A binder for this site on 3-phosphoshikimate 1-carboxyvinyltransferase from Sordariales faces a mixed surface. Aromatic and leucine side chains lie among arginines and acids, largely on loops, so covering the oily groups risks cutting the charged ones off from water. All structures and binding effects described here are predicted by computation, and none is measured.

Target sequence: MPIFSKPDAASSFPVDSTTPFRLIKAFYVNEGTEFSLTFTMTDVTTALEPLLSPFILVETPPSLLEAAKSAAASAATPTLQFKRPNRLSRTWTALDPVSGHVVAESSNPLWSLGKWTIKFPPLNPASISPHSEHDIILHPAGVAARADEFVKDSVPCFWDMLDGRRLCKLYRASDGKKVETARFVGASVRGREGVLLIGEDDQGERRADEVVVMVTLVAVLNRSDSFRA

Starting binder, a 77-residue minibinder: MEELVRILMKLKREGDTEGLKELMRRVFEKLGLTEEFLEAIMEVLMETEDEKIIEQYFRQLAKDLEAMGYTFEDVMS

The two are predicted to dock like this:
């Protein structure tokens, strides 16, 4: 059973700067604008490997986004496609474009005050486990609402917006510390275009499920300045 | 809150953009939403022709207000 004393306890943990961030996957995010009805995430790992080290430095290489965009333009099929029915909808569906399976459905009703609910419907065939057995609920963390917190497999996780949408980091709680497991490097504050980097810690823990990382990032990128801070 | 939805739909159908925006501002203030977001939503509402989509959106706003404990009178006063 997970033990949470308070909603923001894990977000207060010190960052574990001794755990290396080992790059596993990279995705180009082509989200467009807040009025777009679709966007995609495309695996660009092979193309970006020569530009990146296993230990991501403070600054992003200037060529990272252009390399990711070029690689994504050459790819035959995105890894995930996200859709909503109209520009007023606050519901997104995540699809595997090869199989047509709905891998996740997310919603953010206005009364929820920034809360996002992500559901993982059963996959076919039934022998394939969903990416999460339970709904994932992202909550704004703290009064400033700069972070979004959720729990996956009894492990507290949260996205921190360190420079708005230009730099977001996903942390996992581990032994009273928080360990970076993913990083989003955005092109701008408006277009939500960018590169998602997924890493593995070397504490012997399993890496975050890449689909869970991708769909929770959608919640972070679609947070707007709609609510008073 | 059926009255609120009816009034919002009437203002939209009549093309009373300023009246619609003012009532939407009252709704947004109760929901804690910003003027910037109001401006963005108004642009989408003016560009949307399908009245079913617009009515569905207004009904969702009404449900959001009810979930927060507001009445029609609270919004209109």
């Amino acid at each position: 059973m997970p033990i949470f004393s308070k909603p923001d306890a894990a977000s207060s943990f010190p960052v574990d700067s001794t755990t290396p961030f080992r790059l596993i996957k990279a995705f180009y995010v082509n989200e467009g604008t807040e009025f777009s009805l679709t966007f995609t995430m495309t695996d660009v790992t092979t193309a970006l490997e020569p530009l990146l080290s296993p230990f991501i430095l403070v600054e992003t290489p200037p060529s990272l986004l252009e390399a990711a965009k070029s690689a994504a333009a050459s790819a035959a099929t995105p890894t995930l496609q996200f859709k909503r029915p109209n520009r007023l909808s606050r519901t997104w569906t995540a699809l595997d474009p090869v199989s047509g399976h709905v891998v996740a459905e997310s919603s953010n009703p206005l009364w929820s005050l920034g809360k996002w609910t992500i559901k993982f419907p059963p996959l076919n065939p039934a022998s394939i486990s969903p990416h999460s057995e339970h709904d994932i609920i992202l909550h704004p963390a703290g009064v400033a609402a700069r972070a979004d917190e959720f729990v996956k497999d009894s492990v507290p996780c949260f996205w921190d917006m360190l420079d708005g949408r230009r730099l977001c980091k996903l942390y996992r709680a581990s032994d009273g510390k928080k360990v970076e497991t993913a990083r989003f490097v955005g092109a701008s504050v408006r277009g939500r275009e960018g590169v998602l980097l997924i890493g593995e810690d070397d504490q012997g823990e399993r890496r975050a499920d890449e689909v869970v990382v991708m769909v929770t990032l959608v919640a972070v990128l679609n947070r707007s300045d709609s609510f008073r801070a | 809150m059926e009255e609120l939805v009816r009034i919002l739909m009437k203002l939209k159908r009549e093309g009373d953009t300023e009246g619609l925006k003012e009532l939407m501002r009252r709704v947004f203030e109760k929901l804690g939403l910003t003027e910037e977001f109001l401006e963005a939503i108004m642009e989408v509402l003016m560009e949307t022709e399908d009245e079913k989509i617009i009515e569905q959106y207004f009904r969702q706003l009404a449900k959001d207000l009810e979930a927060m404990g507001y009445t029609f009178e609270d919004v209109m006063s």

The starting design has no reliably predicted binding position. Each variant is built on the best design so far and compared with it.

A67V, in the binder's fourth helix, leaves computed binding about level and is set aside. The branched valine rests against the target's Trp111, a reasonable nonpolar pairing but apparently too little to matter.

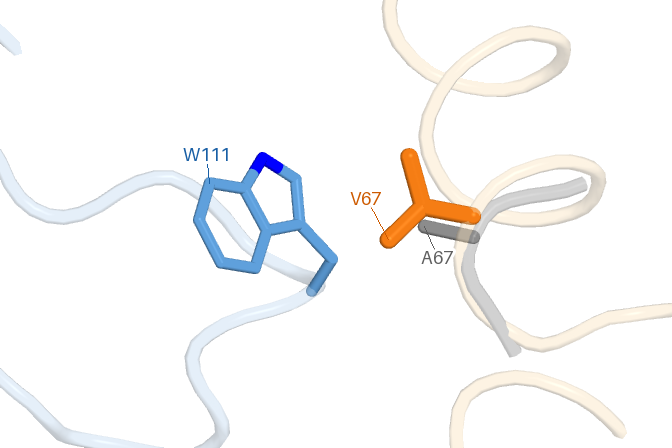
A67V beside the target's Trp111, with the old side chain gray, the new one orange and target residues blue. Here and below, any dashes link polar atoms that lie close in one sampled model; a bond that most other predictions lack is treated as absent in the text.

E29R in helix 2 and F37R in helix 3 together bring no predicted gain and are not kept. Arg29 finds no lasting partner. Arg37 forms a salt bridge with the target's Glu34 but also approaches its Arg90, so attraction and repulsion may cancel.

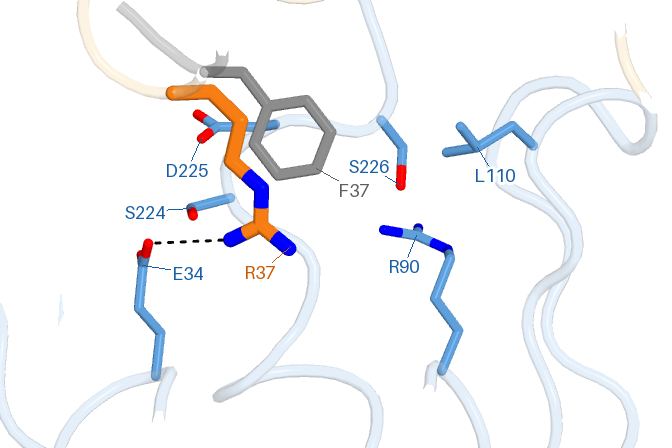
F37R with the target's Glu34, Arg90 and Ser226.

D64L, in helix 4, is computed to be neutral, and the starting design stays. Exchanging a carboxylate for leucine gives nonpolar contact with the target's Leu110, Trp111, Leu113 and Phe227. The chemistry is well matched, and the contacts do not explain why nothing is gained.

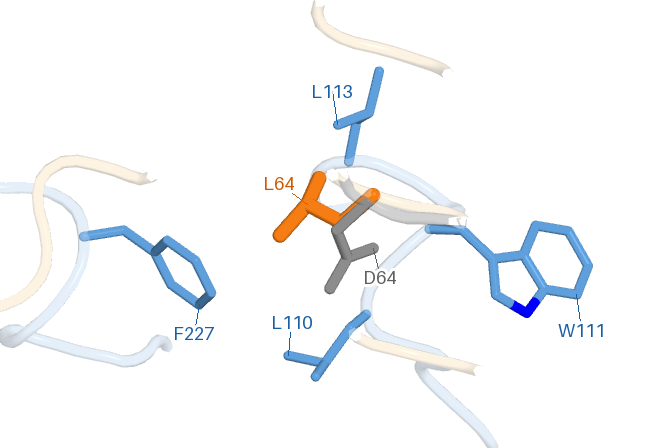
D64L among the target's Leu110, Trp111, Leu113 and Phe227, with the old binder laid onto the new pose.

L33N, in the loop before helix 3, combined with Y57W in helix 4, underperforms in silico and is dropped. One replacement makes a nonpolar position polar and the other enlarges a ring. Neither this variant nor its parent settles convincingly on the target, so no contact can be blamed.

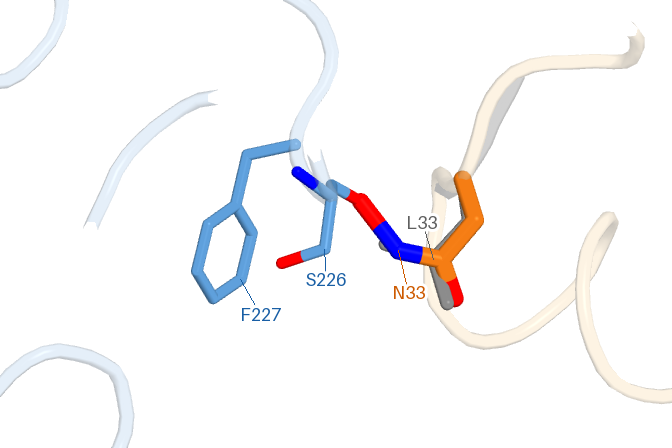
L33N near the target's Ser226 and Phe227, with the old binder laid onto the new pose.

With F37Y and E43R, both in helix 3, computed binding goes up, and this becomes the best design so far. The binder now has a defined position. Tyr37 lies against the target's Ser226 and hydrogen-bonds to its Arg90, plausibly through the hydroxyl that phenylalanine lacks, while Arg43 leans on the target's Phe35. The pair shares the credit.

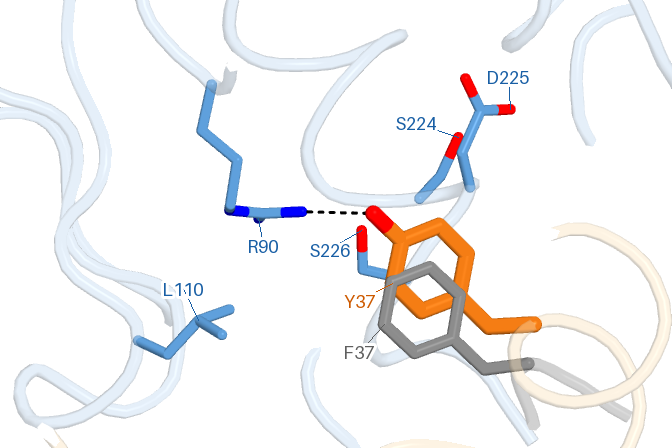
F37Y with the target's Arg90, Asp225 and Ser226.

E36R, also in helix 3, is predicted to strengthen binding and is carried forward. The glutamate has no persistent contact, whereas arginine forms a salt bridge with the target's Glu34 and lies along its Arg190. The new ion pair seems to outweigh the nearness of like charges.

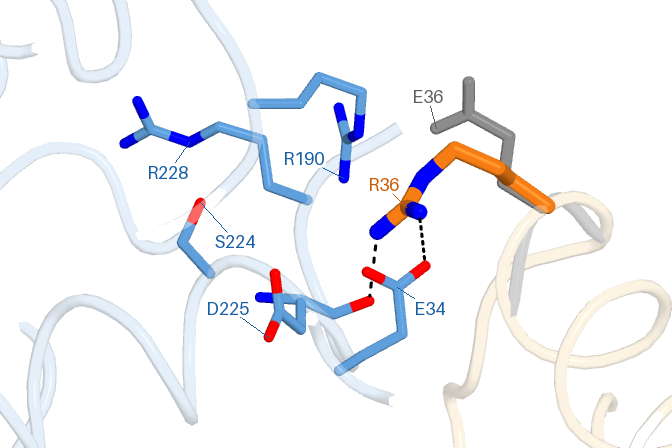
E36R with the target's Glu34 and Arg190.

R36Q and L45F, both in helix 3, are computed to be strongly unfavorable and are discarded. The binder loses its defined position. Glutamine cannot maintain an ion pair with the target's Glu34, and phenylalanine may be too bulky where Leu45 meets the target's Leu88. Either could be responsible.

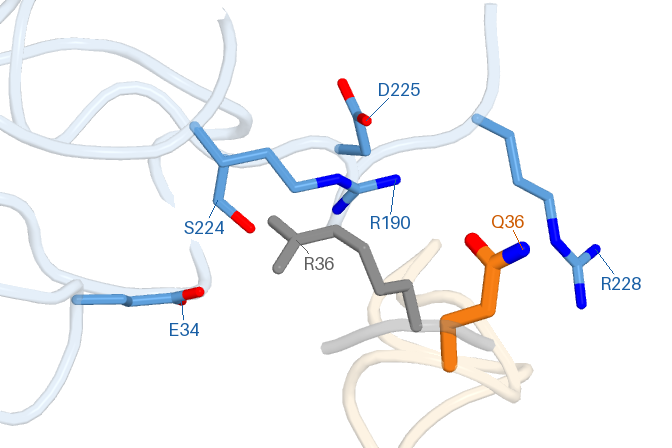
R36Q with the target's Glu34 and Arg190.

A40M in helix 3, with D64A and A67V in helix 4, outperforms the best design so far by a wide margin in silico, and all three are retained. Met40 covers the target's Glu34 and Phe35, as alanine does, but with a longer side chain. Ala64 touches the target's Trp111 as well as the Leu110 that aspartate reaches, and puts no charge against them. Val67 only grazes the target's Trp111 and Leu113, where alanine sits firmly on Trp111.

Helix 4 appears to reseat: the binder's Ile53, Tyr57 and Gln60 gain contact with the target's Leu88, Leu110 and Pro109, respectively, while its Leu31 leaves Leu110 and its Met68 leaves Trp111. No single replacement can claim the gain, and neither A67V nor removing the charge with D64L is enough in the starting design.

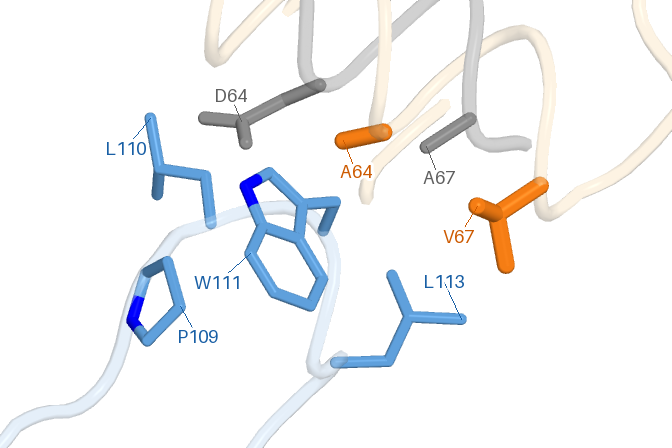
D64A and A67V with the target's Pro109, Leu110, Trp111 and Leu113.

Q56E, in helix 4, is predicted to be harmless but no help, so glutamine stays. Neither side chain engages the target consistently, which probably leaves the added charge in water.

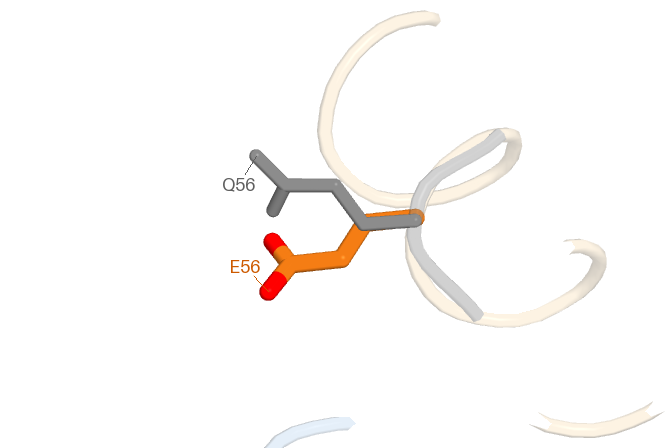
Q56E, with no target residue close enough to be drawn.

Computed binding holds steady with I54V in helix 4, which is not adopted. Both residues merely brush the target's Leu88, so the missing carbon presumably contributes little.

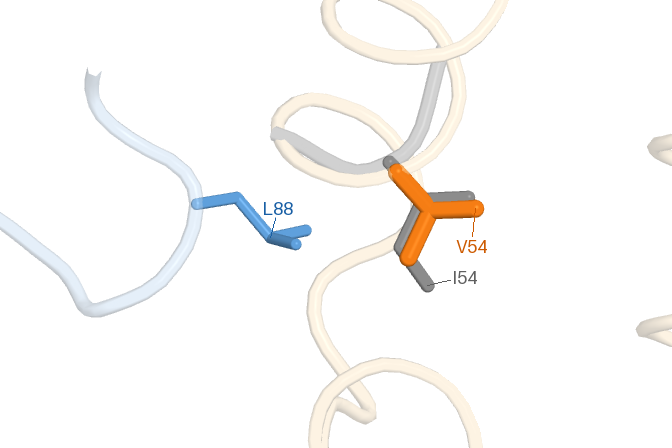
I54V near the target's Leu88.

E29D in helix 2 and V67T in helix 4 make no appreciable difference in silico and are left out. The shorter acid gives up a glancing contact with the target's Arg228. Threonine skims its Trp111 and Leu113 much as the similarly shaped valine does, suggesting that position 67 is peripheral enough to accept a hydroxyl.

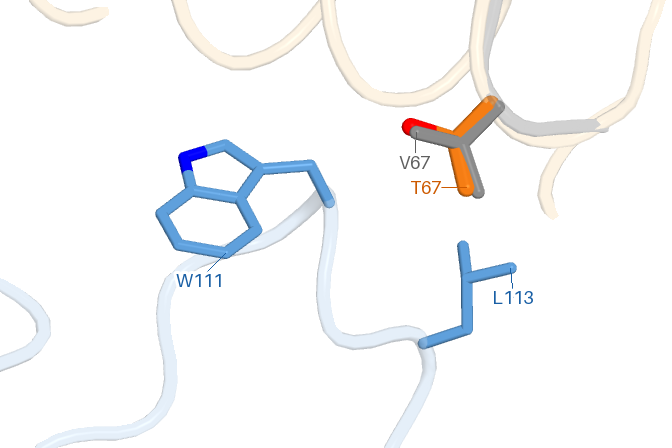
V67T near the target's Trp111 and Leu113.

Y37N and R43E, in helix 3, are together predicted to weaken binding and are rejected. Asn37 still meets the target's Ser226, but the hydrogen bond to its Arg90 disappears, probably because asparagine is too short. The binder's Leu33 also comes away from the target's Leu110. Glu43 keeps the contact with the target's Phe35, so the visible losses point toward position 37, although the charge reversal may contribute.

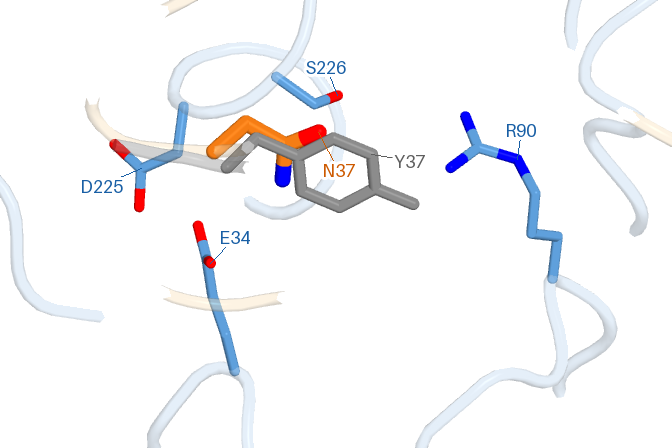
Y37N with the target's Glu34, Arg90 and Ser226.

For L31P in helix 2, I41V in helix 3 and Q60L in helix 4, computed binding goes down sharply, and none is kept. No dependable pose remains. Proline may disrupt the helix where Leu31 grazes the target's Phe227, and valine offers less surface to its Leu88. Leucine cannot make the side-chain hydrogen bond that Gln60, lying over the target's Pro109 and Leu110, appears to form with the Leu110 backbone. These possible causes cannot be separated.

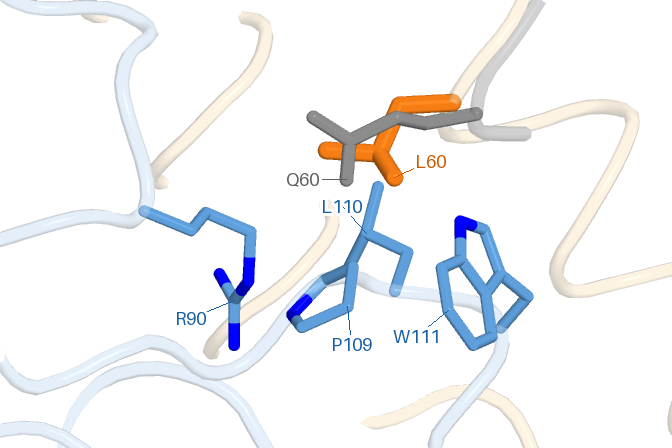
Q60L near the target's Pro109, Leu110 and Trp111, with the variant laid onto the earlier design's pose.

I54V, L61A and M68K, all in helix 4, perform about as well in silico as the best design so far, which stands. Val54 again brushes the target's Leu88. Ala61 loses most of leucine's contact with the target's Leu110, perhaps tolerably because other binder residues surround it. Lys68 preserves methionine's contact with the target's Leu113, presumably through its hydrocarbon stem.

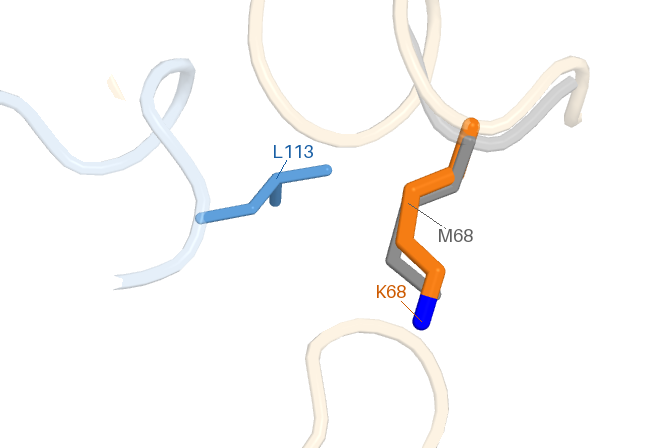
M68K beside the target's Leu113.

K10R, in helix 1, has a negligible computed effect and is passed over. It conserves the charge at a position where neither residue holds a contact with the target.

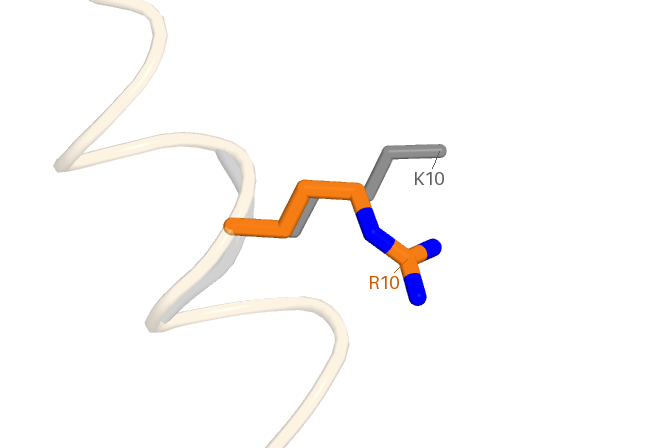
K10R, with no target residue near enough to be drawn.

R43I, in helix 3, is predicted to be neither helpful nor harmful, and arginine remains. Isoleucine meets the target's Phe35 just as arginine and glutamate do, suggesting that this contact depends on carbon surface and needs no positive charge.

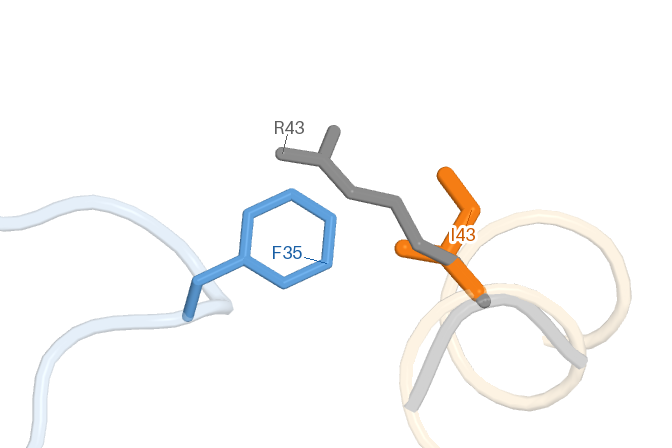
R43I beside the target's Phe35.

The best design overall carries E36R, F37Y, A40M, E43R, D64A and A67V. It far outperforms the start in silico, with a confidently predicted interface.

Final binder: MEELVRILMKLKREGDTEGLKELMRRVFEKLGLTERYLEMIMRVLMETEDEKIIEQYFRQLAKALEVMGYTFEDVMS

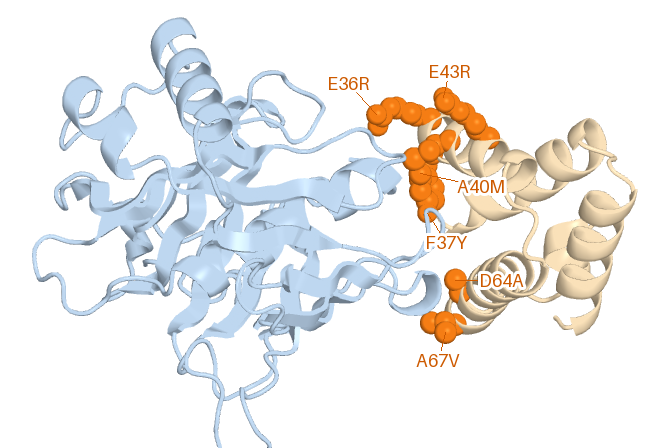
The final complex, with the target pale blue, the binder pale orange and side chains that differ from the start as orange spheres.

The predictions favor a binder that covers the target's nonpolar patches and supplies matched polar partners beside them. On helix 3, that means a long cation at 36 for the target's Glu34, the best-isolated gain, and tyrosine at 37 for its Arg90. Met40, Ile41, Val44 and the side chain at 43 provide carbon surface for the target's Phe35 and Leu88, while Glu47 pairs with its Arg87.

On helix 4, Ile53 and Tyr57 cover the target's Leu88, Gln60 bonds to its Leu110 backbone, and a small, uncharged residue at 64 fits against its Leu110 and Trp111. In the binder's loop, Leu33 meets the target's Leu110 and Phe227, and the backbones of Gly32 and Thr34 bond to those of its Arg228 and Ser226. Several of these contacts are never varied, so their individual worth is unknown.

Binder positions 10, 29, 43, 54, 56, 61, 67 and 68 allow some latitude. The predictions discourage losing the charge at 36, shortening 37 or 41, making 33 polar, enlarging 45 or 57, placing proline at 31 and removing the amide at 60, although each warning rests on replacements made in combination.